The target is the bacillithiol system redox-active protein YtxJ from Paenibacillus.

Target sequence: MHALPIIATEEQLIHMIQQSDERPLWLFKYSSNCGSSRIAHIALNQFLTKYPHLSSRFSFAVVRVLEEKALSEKVTKILEIPHKSPQILLVHKQKVVWNSSHQQINSLQLSQLAQHFLQQHPTI

Starting minibinder sequence: SFSREQRLALMRDLIRAILILLLEDPKITDPELREKMRRVLKIVDTASIEEVARRAFEVLKLVAEKNPDAAKDAAMFIEYLEDLLNDQ

Predicted complex (target, then binder):
């Protein structure tokens, strides 16, 4: 079953970022009190389910910006990306290669980005 | 390696987000269907995740059946919820 797992510990966060050396990571900074987080949440889940030939090439994880605030701040520090909420990050080799906080992001846009990224990295 | 709780923690939030999106869709006008969606929202935080998923599944199937344009948005989540209900 595909799901967007919540990172619960700093150790899990560091592991997922390090694992991006081999398998690129979609990291989602989520806030339950933000309507645009809901739109991004739906878009990411639709990307997972509607485009499995692309989404299966990636790892996925979530940091809740309110409930795990310290982890959210750690993401900002480690990845050197200013905090926004919502925020979808594509992480490869421990660097943010794409990000968005756009209120109307959708699964087609995510699929097009994923396809472009994979074309630029054929060994993945 | 994520626990079941870590993997499912956002399921209630996802179900809530889908139902809010559908309730804001001006093409979904059937008041009985809209009321069924609101009833799931009322229990989304308090009922068991299995019950929430089952009720959401039933309502989303009705949405897809009665609203062909909305069916595309609902269909993928129907399959996901069905897998959840069968894989628990």
């Amino acid at each position: 079953m595909h799901a967007l797992p919540i990172i619960a510990t700093e150790e899990q966060l560091i592991h997922m970022i390090q694992q991006s050396d081999e398998r690129p990571l979609w990291l989602f900074k989520y806030s339950s009190n933000c309507g645009s987080s809901r739109i991004a949440h739906i878009a990411l889940n639709q990307f997972l389910t509607k485009y499995p030939h692309l989404s299966s090439r990636f790892s996925f994880a979530v940091v809740r910006v309110l409930e795990e605030k310290a982890l959210s701040e750690k993401v900002t520090k480690i990845l050197e990306i200013p905090h926004k909420s919502p925020q979808i990050l594509l992480v490869h080799k421990q660097k943010v290669v794409w990000n968005s906080s756009h209120q109307q992001i959708n699964s087609l846009q995510l699929s097009q980005l994923a396809q472009h990224f994979l074309q630029q990295h054929p060994t993945i | 390696s994520f626990s079941r709780e870590q993997r499912l923690a956002l399921m209630r939030d996802l179900i809530r987000a889908i139902l809010i999106l559908l309730l804001e869709d001006p093409k979904i006008t059937d008041p009985e269907l809209r009321e069924k969606m609101r009833r799931v929202l009322k229990i989304v935080d308090t009922a068991s995740i299995e019950e929430v998923a089952r009720r959401a599944f039933e309502v989303l199937k009705l949405v897809a059946e009665k609203n062909p344009d909305a069916a595309k948005d609902a269909a993928m989540f129907i399959e996901y919820l069905e897998d959840l209900l069968n894989d628990q």

Every structure and binding outcome described here is predicted by computation, not measured.

## Variant 1: Gln6 and Arg7

In the binder's first helix, Gln6 hydrogen-bonds to the target's Ile6 backbone and Gln12, while Arg7 grazes target residues Ala3 to Pro5. What does Gln6→Ile + Arg7→Tyr do?

Prediction: Computed binding goes down sharply, and no reliable complex emerges, so the start remains the parent sequence. Isoleucine cannot make glutamine's side-chain hydrogen bonds, which may matter, but either mutation could be responsible.

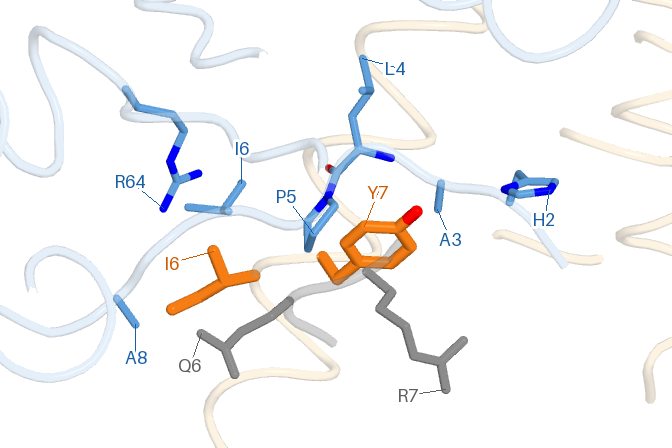
Gln6→Ile + Arg7→Tyr on the parent's pose, with old side chains gray, new ones orange, and target residues, including Ala3, Pro5 and Ile6, blue. In every panel, a dashed line is a polar contact in that particular model; the text follows the consensus of the predictions, so the two can differ.

## Variant 2: Phe2 and Tyr80

Phe2, in the binder's opening loop, nestles among target Pro5, Ile7, Gln12 and Met16. Tyr80, in its fourth helix, rests on target His2 and hydrogen-bonds to that residue's backbone. How does Phe2→Tyr + Tyr80→Ser fare?

Prediction: This is expected to be a much weaker binder, with no dependable placement. A hydroxyl in a largely nonpolar patch and the loss of a broad ring at position 80 are both plausible costs.

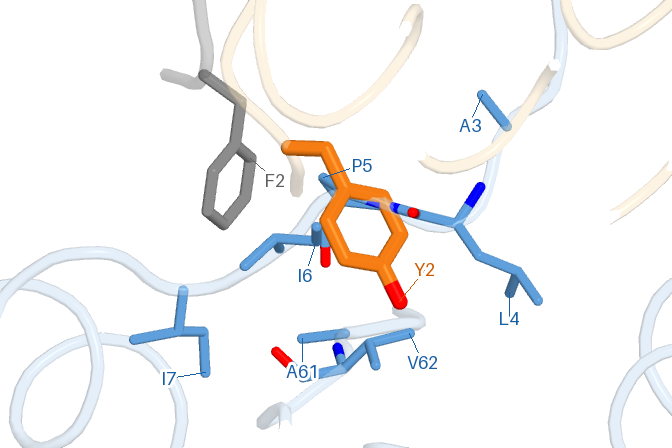
Phe2→Tyr on the parent's pose, near target Pro5, Ile6 and Ile7.

## Variant 3: Ala17

The binder's first helix sets Ala17 against target Arg38 and Ile42. With one charged neighbor and one nonpolar, what follows from Ala17→Glu?

Prediction: The mutation is computed to be unfavorable, and the docking becomes uncertain. Glutamate could in principle pair with arginine, but this spot probably suits a small, uncharged side chain.

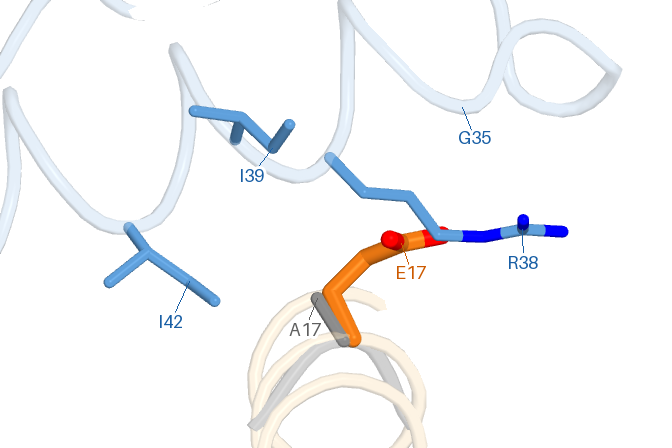
Ala17→Glu on the parent's pose, beside target Arg38, Ile39 and Ile42.

## Variant 4: Phe2

What if the binder's ring against target Pro5, Ile7 and Met16 gives way to a long, charged side chain, through Phe2→Arg?

Prediction: Computed binding falls steeply, leaving no trustworthy contacts to inspect. Burying a charge among these nonpolar groups would likely cost favorable interactions with water and offer little in return.

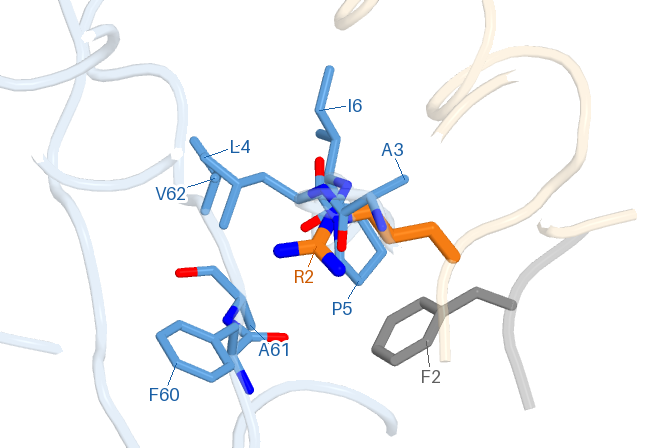
Phe2→Arg on the parent's pose, with target Pro5, Ile6 and Phe60.

## Variant 5: Leu8

Binder Leu8 lies in the first helix and has no lasting contact with the target. Does Leu8→Ile matter?

Prediction: It is computed to be strongly unfavorable, and the binder has no clear placement. Target contacts do not explain this. Isoleucine branches next to the backbone, which might disturb the helix or the binder's own packing.

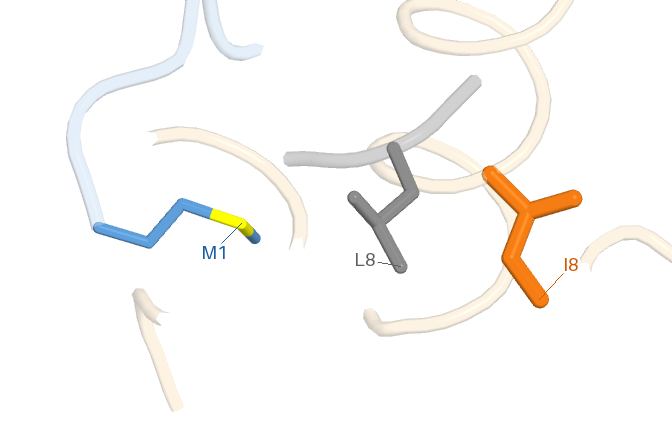
Leu8→Ile on the parent's pose, with target Met1.

## Variant 6: Leu14

From the binder's first helix, Leu14 reaches His41, Ile42 and Asn45 on a target helix. What comes of Leu14→Ser?

Prediction: A far weaker binder is expected, without a well-defined complex. Serine is short and polar, so it probably leaves bare a surface that leucine fits closely.

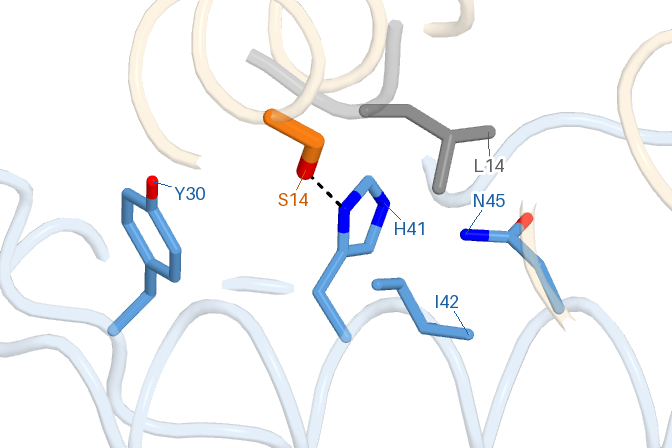
Leu14→Ser with target Tyr30, His41, Ile42 and Asn45.

## Variant 7: Arg16 and Leu84

Neither Arg16 in the binder's first helix nor Leu84 in its fourth touches the target consistently. Where does Arg16→Met + Leu84→Tyr lead?

Prediction: Computed binding goes far down, and the arrangement of the two proteins is unresolved. The contacts offer no explanation, and the removal of a charge cannot be separated from the addition of a bulky ring.

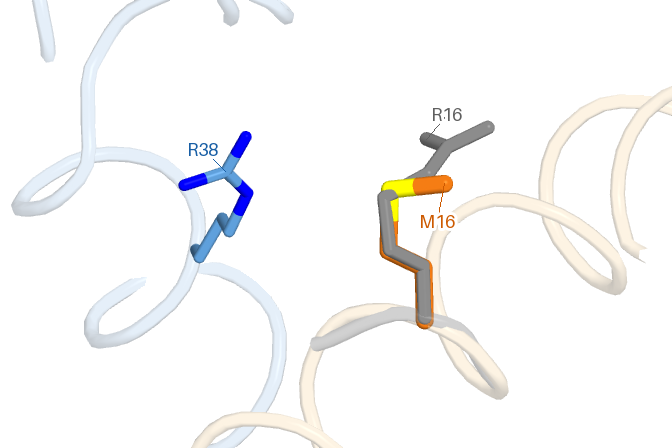
Arg16→Met on the parent's pose, with target Arg38.

## Variant 8: Asp13

Asp13, on the binder's first helix, lies against target Tyr30. How does that aromatic neighbor receive Asp13→Leu?

Prediction: The change is computed to be highly unfavorable, with no convincing docking. Tyrosine carries a hydroxyl as well as a ring, so this site may prefer a short polar partner.

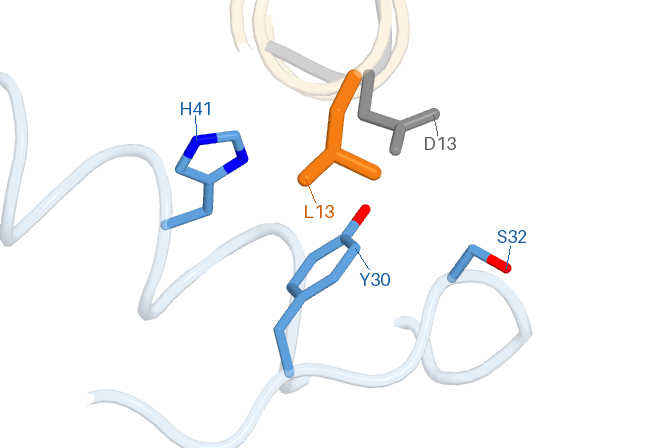
Asp13→Leu on the parent's pose, near target Tyr30, Ser32 and His41.

## Variant 9: Phe2

Phe2→Trp keeps the binder aromatic where it meets target Pro5, Ile7, Gln12 and Met16. What does the larger ring do?

Prediction: Computed binding drops greatly, and no position on the target is well supported. Aromatic character alone seems insufficient, perhaps because tryptophan outgrows the space that phenylalanine fills.

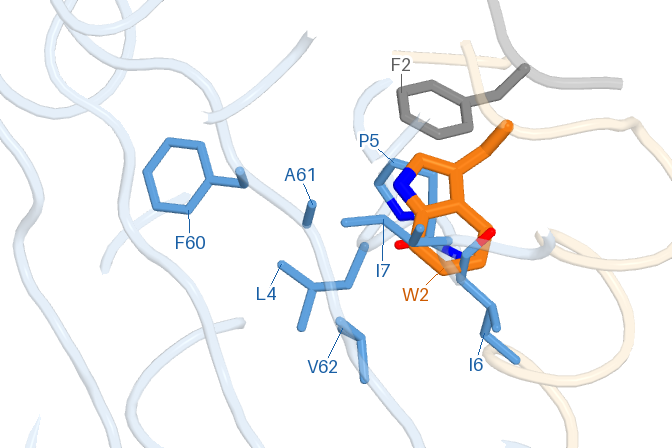
Phe2→Trp on the parent's pose, among target Pro5, Ile7 and Phe60.

## Variant 10: Asp13

Suppose the binder's aspartate against target Tyr30 becomes a ring itself. What is the effect of Asp13→Tyr?

Prediction: This variant is expected to bind much more weakly, and its placement is doubtful. Leucine and tyrosine both add bulk and remove the charge, suggesting that aspartate's size, its carboxylate or both are useful here.

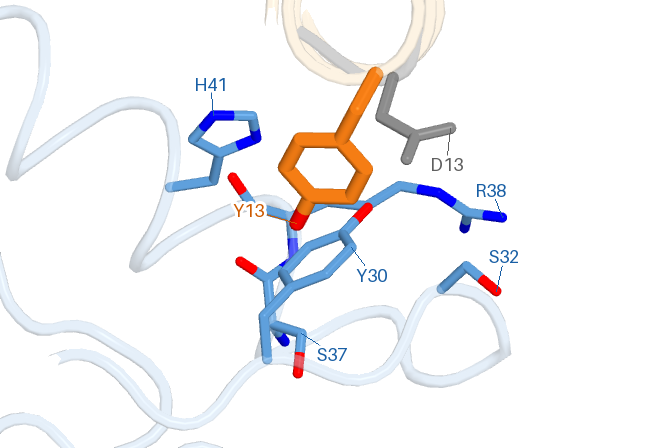
Asp13→Tyr on the parent's pose, with target Tyr30, Ser32, Arg38 and His41.

## Variant 11: Gln6

Binder Gln6 touches target Ala8 and hydrogen-bonds to target Ile6 and Gln12. What happens when Gln6→Glu keeps the shape and adds a charge?

Prediction: Computed binding is about level, and the parent sequence is retained. The binder sits differently, however, with Glu6 just brushing target Leu108. Losing the amide's hydrogen-bond donor may prompt the move, so the tie does not show that glutamate suits the original site.

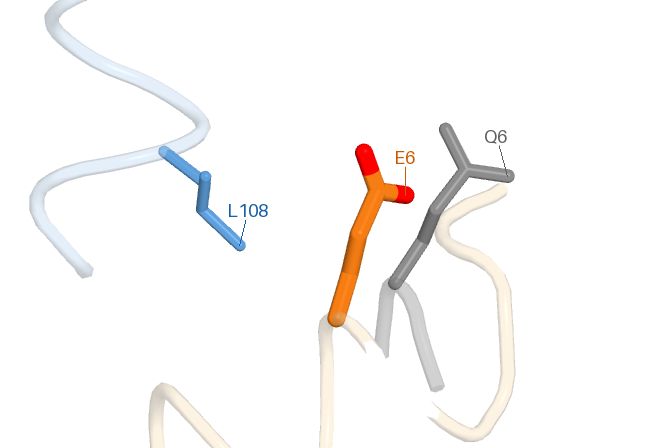
Gln6→Glu near target Leu108, with the parent laid onto the variant's pose.

## Variant 12: Asp73

Asp73, in the binder's fourth helix, makes only glancing contact with target Gln46. Which way does Asp73→Thr go?

Prediction: Computed binding goes down, with no reliable geometry for the complex. So faint a contact explains little, though losing the negative charge could contribute.

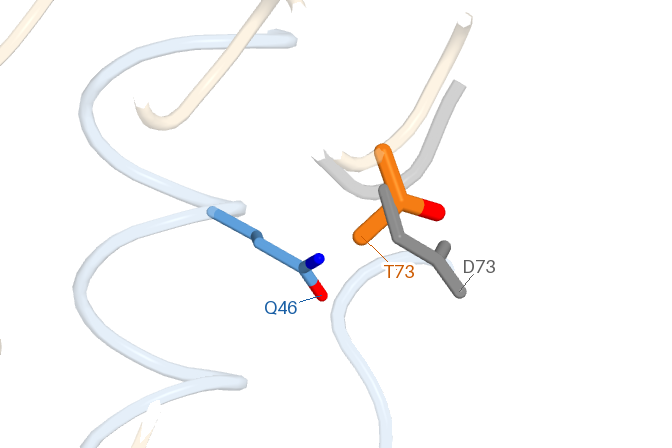
Asp73→Thr on the parent's pose, beside target Gln46.

## Variant 13: Leu14

Leu14→Ile preserves the size and nonpolar character of the binder residue facing target His41, Ile42 and Asn45. Are the two isomers interchangeable?

Prediction: The swap is computed to be very unfavorable, and the binder cannot be placed with confidence. Together with the serine result, this suggests a need for leucine's particular shape or its readiness to form a helix.

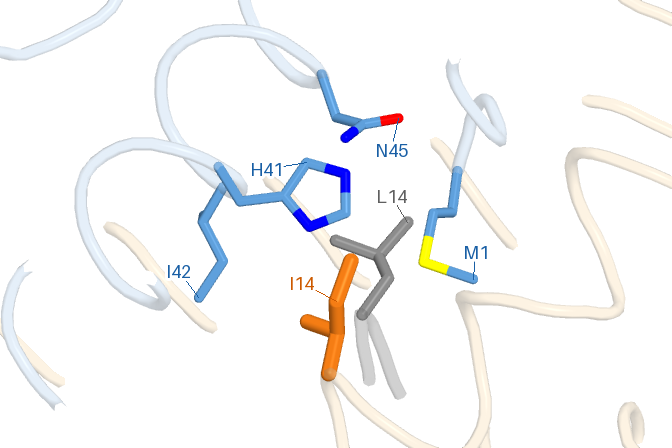
Leu14→Ile with target Met1, His41, Ile42 and Asn45.

## Variant 14: Phe2 and Leu84

Binder Phe2 covers the patch around target Pro5 and Ile7, whereas binder Leu84 has no regular partner on the target. What about shrinking both, with Phe2→Leu + Leu84→Val?

Prediction: A much weaker binder is expected, and its docking is unsettled. Position 2 is the natural suspect, given its other replacements, but this pair does not isolate it.

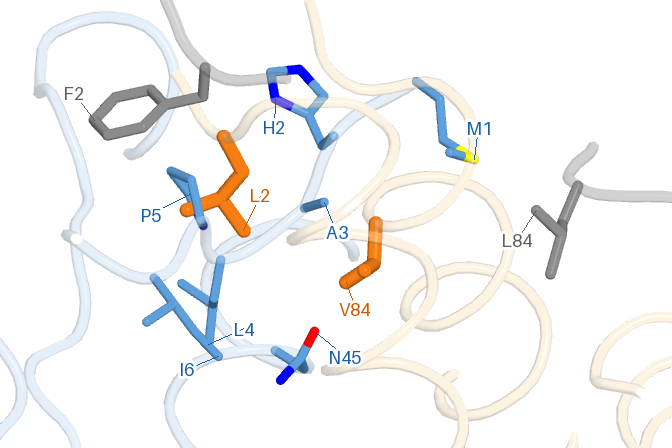
Phe2→Leu + Leu84→Val on the parent's pose, with target Met1 through Ile6 and Asn45.

## Variant 15: Leu81 and Leu84

Both of these leucines lie in the binder's fourth helix, without persistent target contacts. What results from Leu81→Ile + Leu84→Val?

Prediction: Computed binding goes up, and this becomes the parent sequence. Ile81 still has no steady partner, and Val84 only grazes target His2. Elsewhere, binder Gln6 gains packing against target Ile6, binder Arg7 meets target Met1, and binder Asp73 forms a salt bridge with target Lys50. The pair may subtly reseat the helices, although neither mutation can be credited alone.

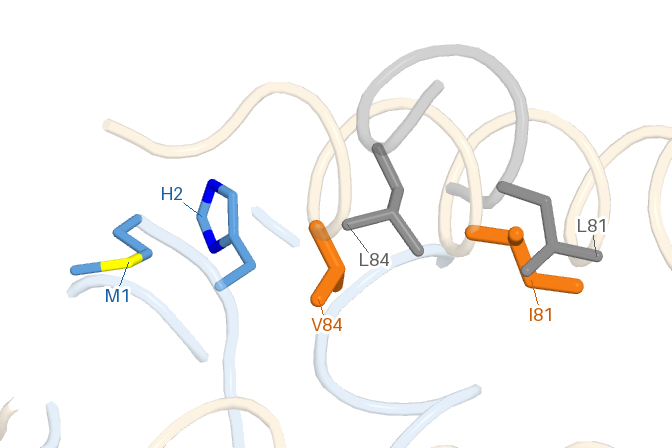
Leu81→Ile + Leu84→Val with target Met1 and His2.

## Variant 16: Leu85

Binder Leu85, near the end of the fourth helix, makes no sustained contact with the target. How does the new parent sequence respond to Leu85→Val?

Prediction: The mutation is computed to be favorable and is carried forward. Val85 itself stays out of the interface, but binder Asp83 and Val84 gain contacts with target Met1 and Ala3, respectively. Binder Arg7 and Asp87 let go of target Met1, and binder Arg16 no longer crowds the like charge of target Arg38. The benefit appears indirect, possibly from adjusted packing and reduced repulsion.

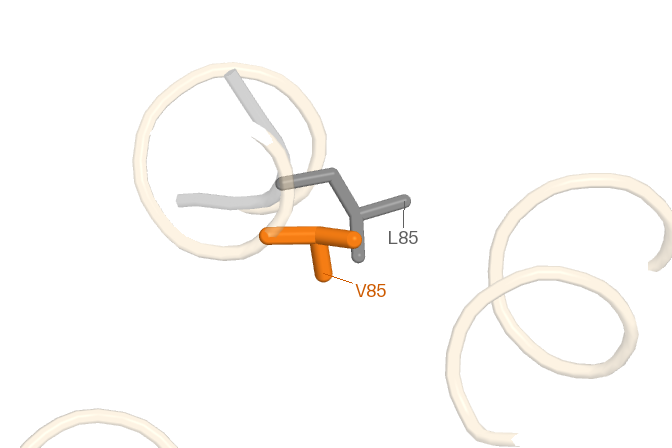
Leu85→Val, with no target residue near enough to draw.

## Variant 17: Ala17

Binder Ala17 still rests against target Arg38 and Ile42. What does another compact residue, introduced by Ala17→Pro, do there?

Prediction: Computed binding goes down a long way. The binder adopts a different pose, in which Pro17 touches target Ile42 but not Arg38. Proline lacks the backbone hydrogen that a helix uses for bonding, so it probably distorts this stretch.

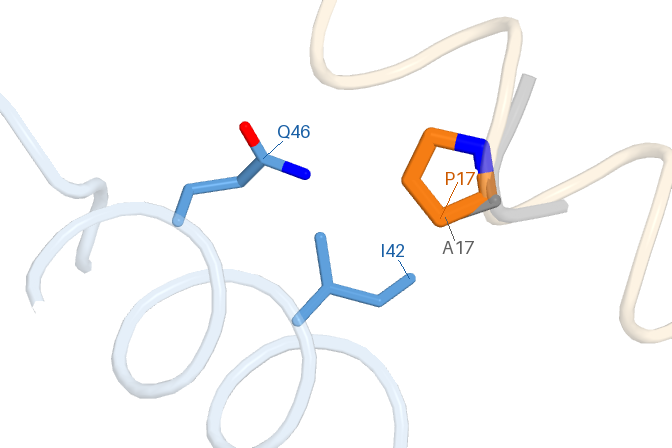
Ala17→Pro near target Ile42 and Gln46, with the parent laid onto the variant's pose.

## Variant 18: Asp73 and Met76

On the binder's fourth helix, Asp73 pairs with target Lys50, and Met76 lies against target Thr49 and Lys50. How does Asp73→Leu + Met76→Ile compare?

Prediction: It is expected to be a far weaker binder, with no credible bound arrangement. Leucine cannot form the salt bridge, and isoleucine lacks methionine's flexible reach. Either loss could account for the result.

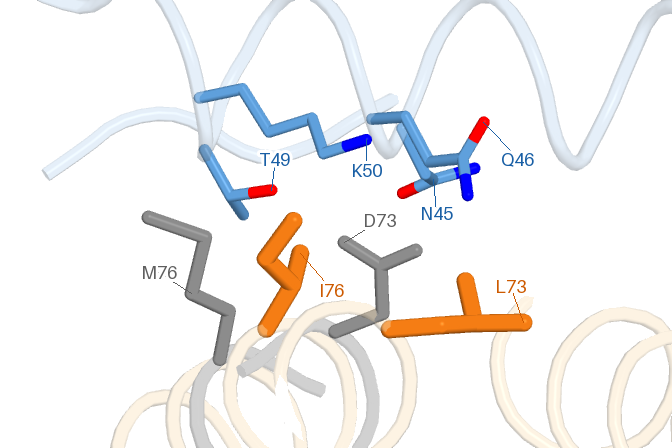
Asp73→Leu + Met76→Ile on the parent's pose, with target Asn45, Gln46, Thr49 and Lys50.

## Variant 19: Phe57

Phe57 belongs to the binder's third helix and has no stable contact with the target. Does Phe57→Lys change anything?

Prediction: A stronger binder is expected, and the mutation is kept. Lys57 does not engage the target either. Binder Tyr80 trades a hydrogen bond to target Asn45 for one to the backbone of target Leu4, while binder Leu14 loses contact with target Ile42. These shifts do not clearly explain the gain, which may arise within the binder's own fold.

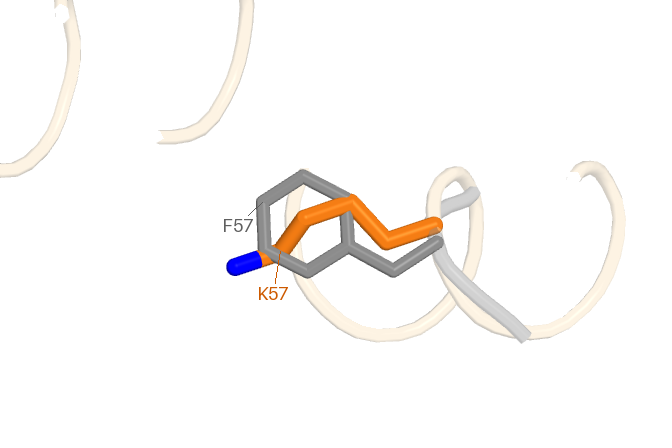
Phe57→Lys, with no target residue within drawing range.

## What the target wants

The best design carries Phe57→Lys + Leu81→Ile + Leu84→Val + Leu85→Val and is expected to be a far stronger binder than the start.

Final sequence: SFSREQRLALMRDLIRAILILLLEDPKITDPELREKMRRVLKIVDTASIEEVARRAKEVLKLVAEKNPDAAKDAAMFIEYIEDVVNDQ

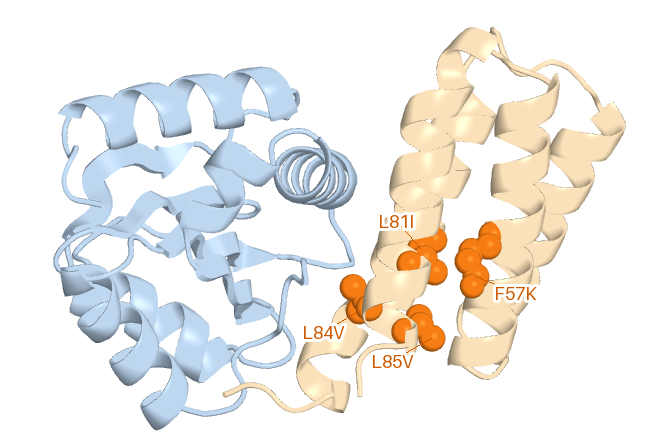
The whole final complex, with the target pale blue, the binder pale orange, and side chains that differ from the start as orange spheres.

The predictions favor an interface carried by the binder's opening loop and its first and fourth helices. At binder position 2, they prefer phenylalanine against target Pro5, Ile7 and Met16. Along the first helix, they favor a glutamine at 6 to hydrogen-bond with target Ile6 and Gln12, and a short acid at 13, which in the final model hydrogen-bonds to target Tyr30. Leucine at 14 suits target His41 and Asn45, and a small, helix-friendly alanine at 17 suits target Arg38 and Ile42. Binder Leu10 also packs broadly, against target Ile6, Tyr30, His41, Val62 and Arg64, though no variant tests it.

On the fourth helix, the favored design sets binder Asp73 opposite target Lys50, with binder Met76, Phe77 and Tyr80 lying along the target's helix and Tyr80 also reaching the target's first few residues. Support for those three large side chains is less direct, since none is changed alone.

The predictions argue against resizing or charging Phe2, putting bulky neutral residues at 13, shortening Leu14, using isoleucine at 8 or 14, and placing glutamate or proline at 17. They favor keeping the main contact residues and adjusting positions outside that set, with lysine at 57 and isoleucine, valine and valine at 81, 84 and 85. Even so, as Leu8 shows, a residue without target contacts is not necessarily free to change.